Q: What is the target?

A: It is a DNA-binding transcriptional regulator from Actinomycetota, or possibly one domain of it.

Q: Its sequence is: MDDAYRSDWWTPELQDLLETIVRLRSPEEARRFFRDLCTPSELEAMAHRWEVVKLLEEGLPYLEIAQRAQASTATVTRVAHWLRRGEGGYRLALDRRKRRPAPSA

The starting design, an 81-residue minibinder, is: SQRARDKALLAETNLAIAIHNHMVVKGVDTIEDKVRIFNKLTGNKKILRILRARYPDDPEMQEMIQINFILADDLQEKLLQ

Where do they meet?

A: The binder's first and third helices face a mostly helical site, including target Y62, L63 and a stretch from T73 to R85, with P61 in an adjoining loop. All structures and effects on binding here are a prediction model's plausible guesses, not measurements.

Q: Does E63I+D74Y weaken binding?

A: In helix 3, binder E63 grazes target R78 and W82, and D74 forms a salt bridge with target R84. Yes, predicted binding weakens greatly, so the start remains the incumbent, the best design so far. No reliable pose emerges. Losing the charge pair may matter, though neither substitution is tested alone.

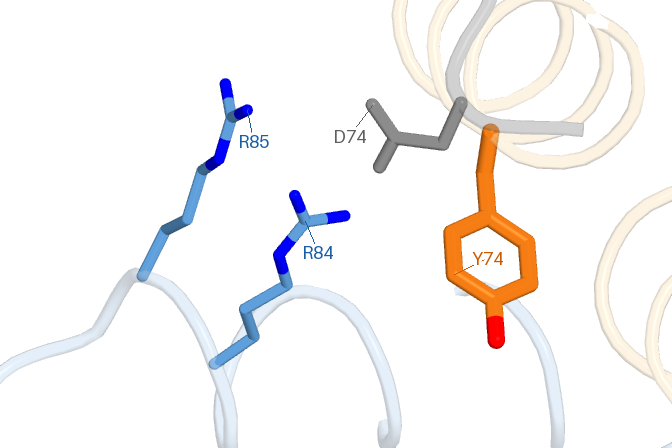
D74Y is overlaid on the earlier pose near target R84 and R85, with the old side chain gray, the new one orange and target residues blue. Throughout, dashed lines are the polar contacts of just the one model drawn; the text counts only contacts that most of the models share.

Q: In the model, does L15S+A18Q+N21K tighten or loosen the complex?

A: In helix 1, L15 brushes target L63 and T73, A18 rests on T73, and N21 lies against target Y62, hydrogen-bonding to its backbone. The modelled complex loosens sharply, and its arrangement becomes uncertain. Glutamine may be too long for position 18, or lysine may replace the amide poorly.

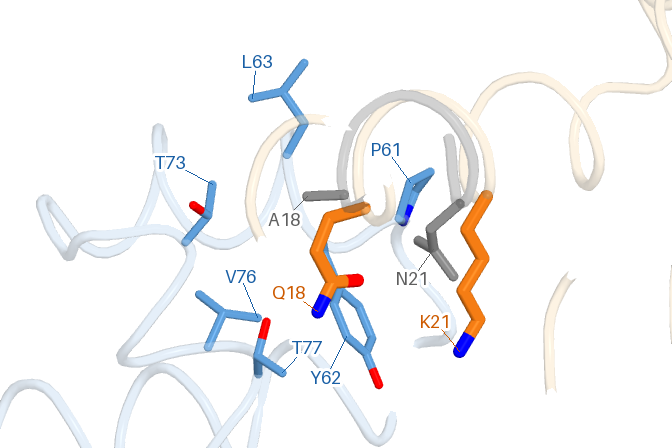
A18Q+N21K is overlaid on the earlier pose near target Y62, L63 and T73.

Q: Does H22S+F69L bring stronger binding than the incumbent's?

A: H22 in helix 1 leans on target P61; F69 in helix 3 has no lasting contact. Yes, stronger binding is predicted, and both substitutions carry forward. S22 only skims target P61, Y62 and L63, and L69 stays uninvolved, so the contacts don't explain the gain.

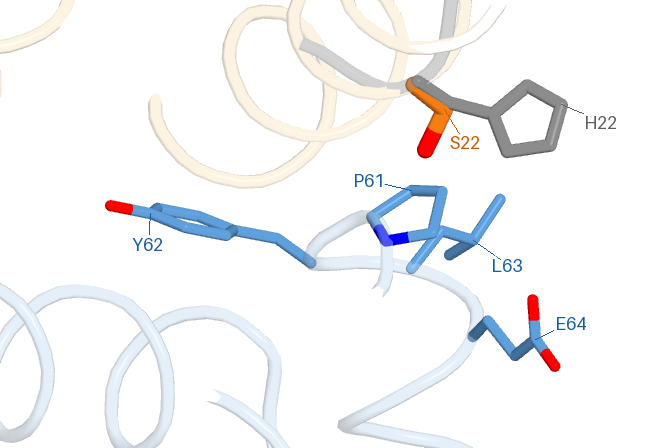
H22S is shown beside target P61, Y62, L63 and E64.

Q: Is N14P+I19V likely to gain or lose affinity?

A: In helix 1, N14 nestles against target T73 and A74, hydrogen-bonding to T73, T77 and the A74 backbone, while I19 grazes target L63. This candidate is likely to lose a great deal, and has no dependable pose. Proline removes the bonding amide and may distort the helix.

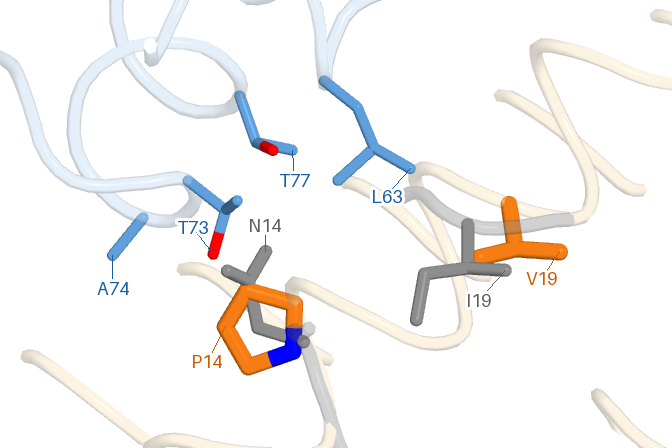
N14P+I19V is shown with target L63, T73, A74 and T77.

Q: Is binding impaired by N14D+N21D+V25S?

A: Both binder asparagines make the hydrogen bonds just described, and V25 in helix 1 rests on target P61. Yes, predicted binding is severely impaired, with no convincing placement. Aspartate resembles asparagine in shape, but its charged side chain cannot donate hydrogen bonds, which may be the problem.

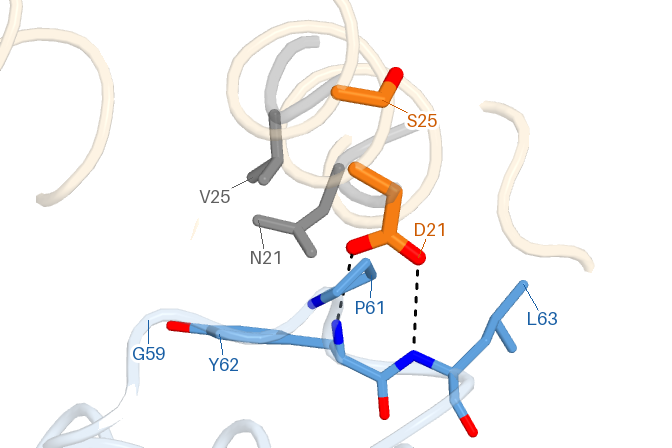
N21D+V25S is shown with target G59, P61, Y62 and L63.

Q: If A18V+N21Q were made, would it lose its grip?

A: Binder A18 touches only target T73, and N21 holds target Y62. No, its grip is expected to tighten, and it becomes the incumbent. V18 reaches target Y62 and L63 as well as T73, while Q21 keeps the packing and backbone bond. Valine plausibly fills a hydrophobic gap, although glutamine may contribute.

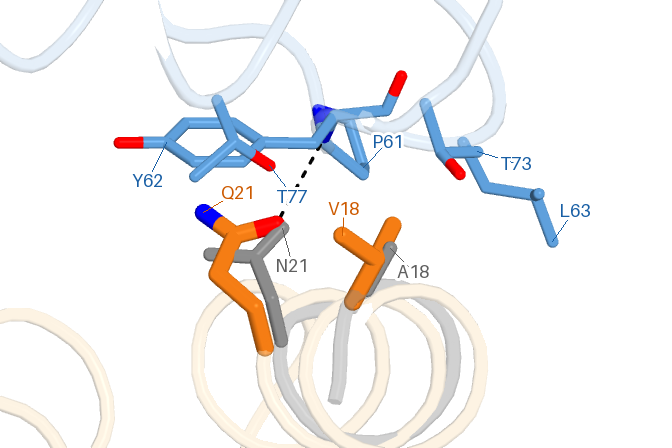
A18V+N21Q is shown against target Y62, L63 and T73.

Q: Does V18A+Q21N+M64Q weaken binding?

A: This reverses that pair at target Y62, L63 and T73, and replaces M64 in helix 3, which lies on target A74 and T77. Yes, predicted binding weakens. A18 retains only T73, N21 still holds Y62, and Q64 scarcely reaches A74. Reduced nonpolar packing is the likely cost.

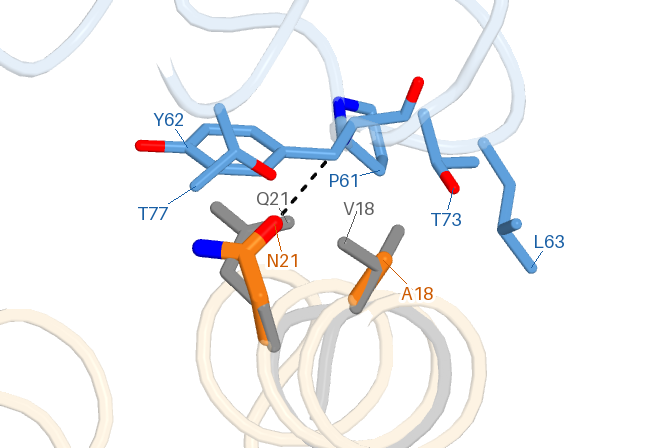
V18A+Q21N is shown against target Y62, L63 and T73.

Q: Does M23E+D33E+M64F tighten or loosen the modelled complex?

A: M23 in helix 1 and D33 in helix 2 have no regular target partner; M64 meets target A74 and T77. The modelled complex tightens, and all three substitutions carry forward. F64 keeps both contacts and adds target R78, which binder I67 gives up. The glutamates stay uninvolved, so the ring's broad surface is the likeliest cause, though it isn't isolated.

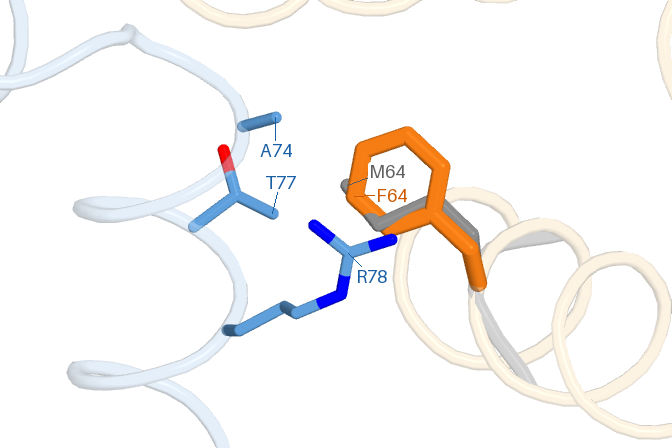
M64F is shown with target A74, T77 and R78.

Q: Does A8K+G43A+K78A bring stronger binding?

A: These binder residues, one in each helix, make no sustained target contact. No, predicted binding roughly matches the incumbent's, and they aren't adopted. The replacements don't engage the target either, which probably explains it.

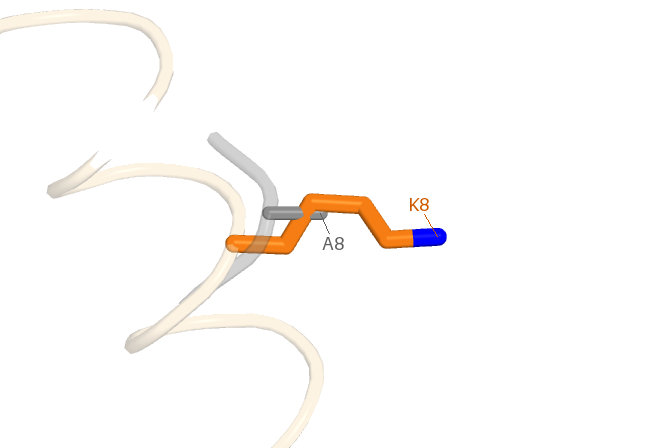
A8K is shown with no target residue close enough to draw.

Q: Is Q21R+D74K likely to gain or lose affinity?

A: Binder Q21 holds target Y62, and D74 now pairs with both target R84 and R85. A large loss is likely, and no trustworthy pose appears. Lysine would put positive charge beside two arginines, and arginine at 21 may fit the backbone bond poorly.

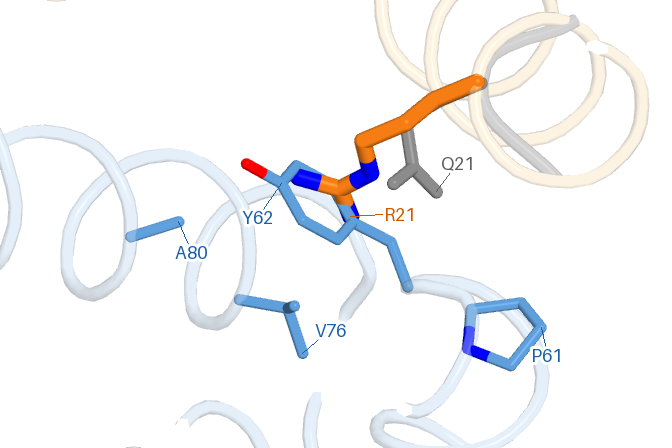
Q21R is overlaid on the earlier pose near target P61, Y62, V76 and A80.

Q: Is binding impaired by N14R+I67A+N68Q?

A: Binder N14 bonds to target T73, A74 and T77. In helix 3, I67 sits against target T77 and H81, and N68 brushes T77. Yes, predicted binding is badly impaired, and the pose is unresolved. Arginine may crowd the site, while alanine probably sacrifices packing.

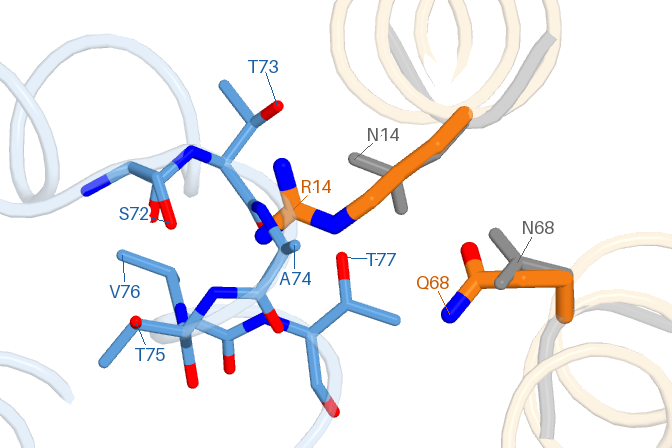
N14R+N68Q is overlaid on the earlier pose along target S72 through T77.

Q: Would R3K+P59K lose its grip?

A: Neither R3 in helix 1 nor P59 in helix 3 consistently touches the target. No, its predicted grip stays about the same, and the incumbent stands. Neither lysine finds a steady partner, presumably leaving the interface undisturbed.

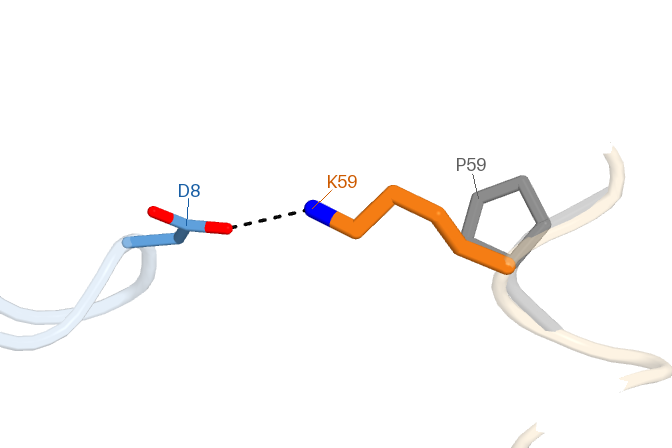
P59K is shown with target D8.

Q: Does A11S+L80K weaken binding?

A: A11 in helix 1 and L80 in helix 3 also lack stable target contacts. No, predicted binding looks essentially unaffected, and the incumbent stays. The replacements make none either, so polar side chains seem tolerable here.

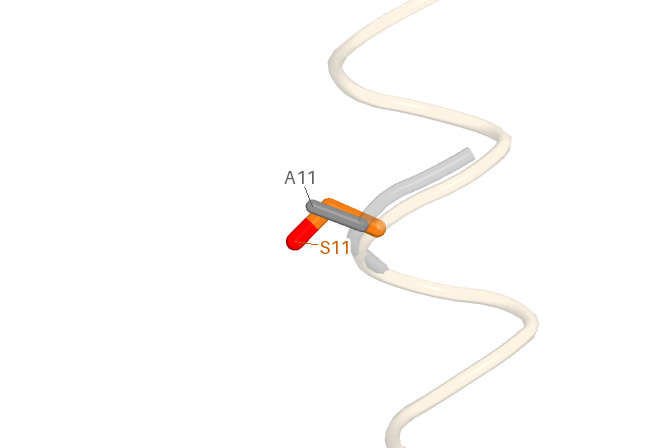
A11S is shown with no target residue within drawing range.

Q: Does V18A+F64M+L71V tighten or loosen the modelled complex?

A: Binder V18 meets target Y62, L63 and T73; F64 covers target A74, T77 and R78; and L71 in helix 3 presses on Y62. The modelled complex loosens. A18 loses L63, M64 loses R78, and V71 only grazes Y62 and T77. Elsewhere, binder N14 and I19 gain packing on target A74 and L63 respectively, and S22 bonds to the Y62 backbone, apparently too little to offset three smaller side chains.

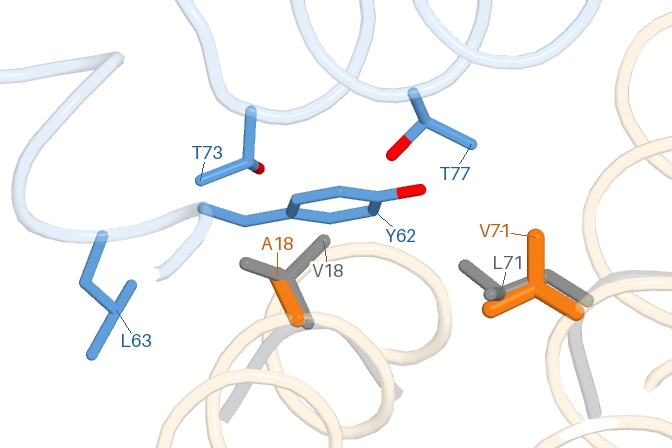
V18A+L71V is shown with target Y62, L63, T73 and T77.

Q: Does L15I+E60F+N68D bring stronger binding?

A: Binder L15 skims target L63 and T73, N68 skims target T77, and E60 in helix 3 has no steady partner. No, predicted binding weakens drastically, without a credible pose. Such light contacts don't explain it, though a charge at 68 might be costly to bury.

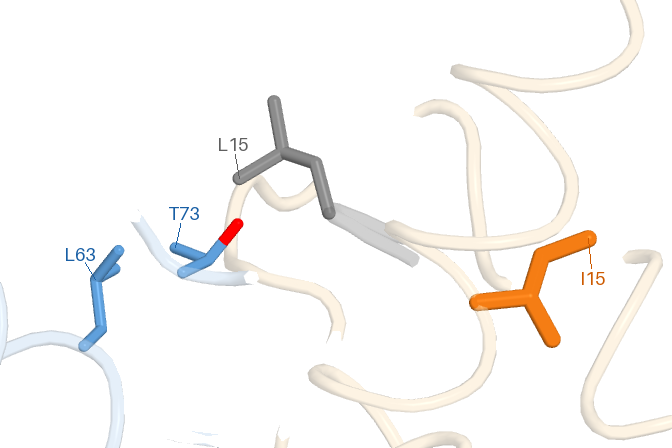
L15I is overlaid on the earlier pose beside target L63 and T73.

Q: Is V25N+E63F likely to gain or lose affinity?

A: Binder V25 now only brushes target G59 and P61, and E63 brushes target W82. It is likely to lose affinity. Yet N25 bonds to the G59 backbone and rests on P61, F63 meets target H81 and W82, and binder I67 regains target R78. These added contacts leave the loss unexplained.

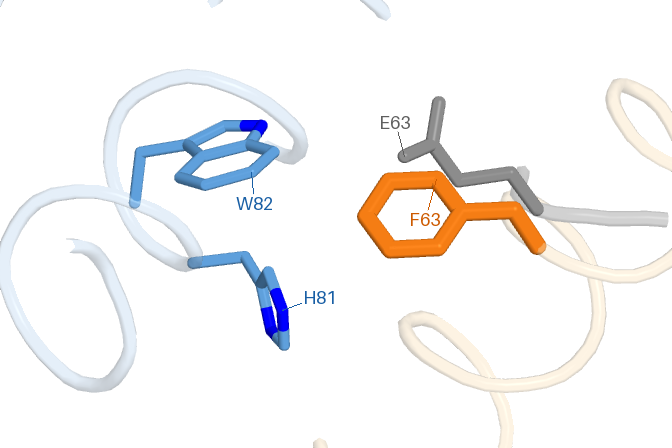
E63F is shown with target H81 and W82.

Q: Which design is best overall?

A: The one carrying A18V+N21Q+H22S+M23E+D33E+M64F+F69L, predicted to bind far better than the start, with a confidently modelled interface.

Its sequence is: SQRARDKALLAETNLAIVIHQSEVVKGVDTIEEKVRIFNKLTGNKKILRILRARYPDDPEMQEFIQINLILADDLQEKLLQ

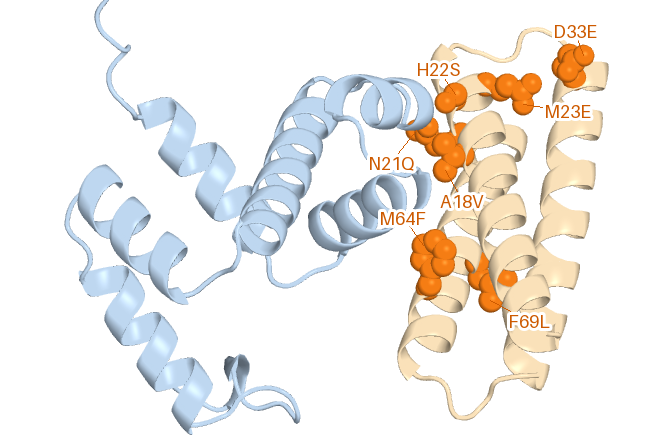
The whole final complex shows the target in pale blue and the binder in pale orange, with side chains changed from the start as orange spheres.

Q: What does this target want from a binder?

A: In helix 1, the predictions favor neutral amides around a compact hydrophobe: N14 bonding to target T73, A74 and T77, Q21 bonding to the target Y62 backbone, and V18 against Y62, L63 and T73. In helix 3, they favor substantial nonpolar side chains: F64 on target A74, T77 and R78, I67 on T77 and H81, I70 on R85, and L71 on Y62. Acidic D74 completes the interface opposite target R84 and R85.

They disfavor proline at binder position 14, charges at 14 or 21, smaller packing residues, and losing the acid at 74. Positions 15 and 68 also deserve caution. Since substitutions come in groups, these preferences are inferences, and extra contacts alone don't ensure better predicted binding.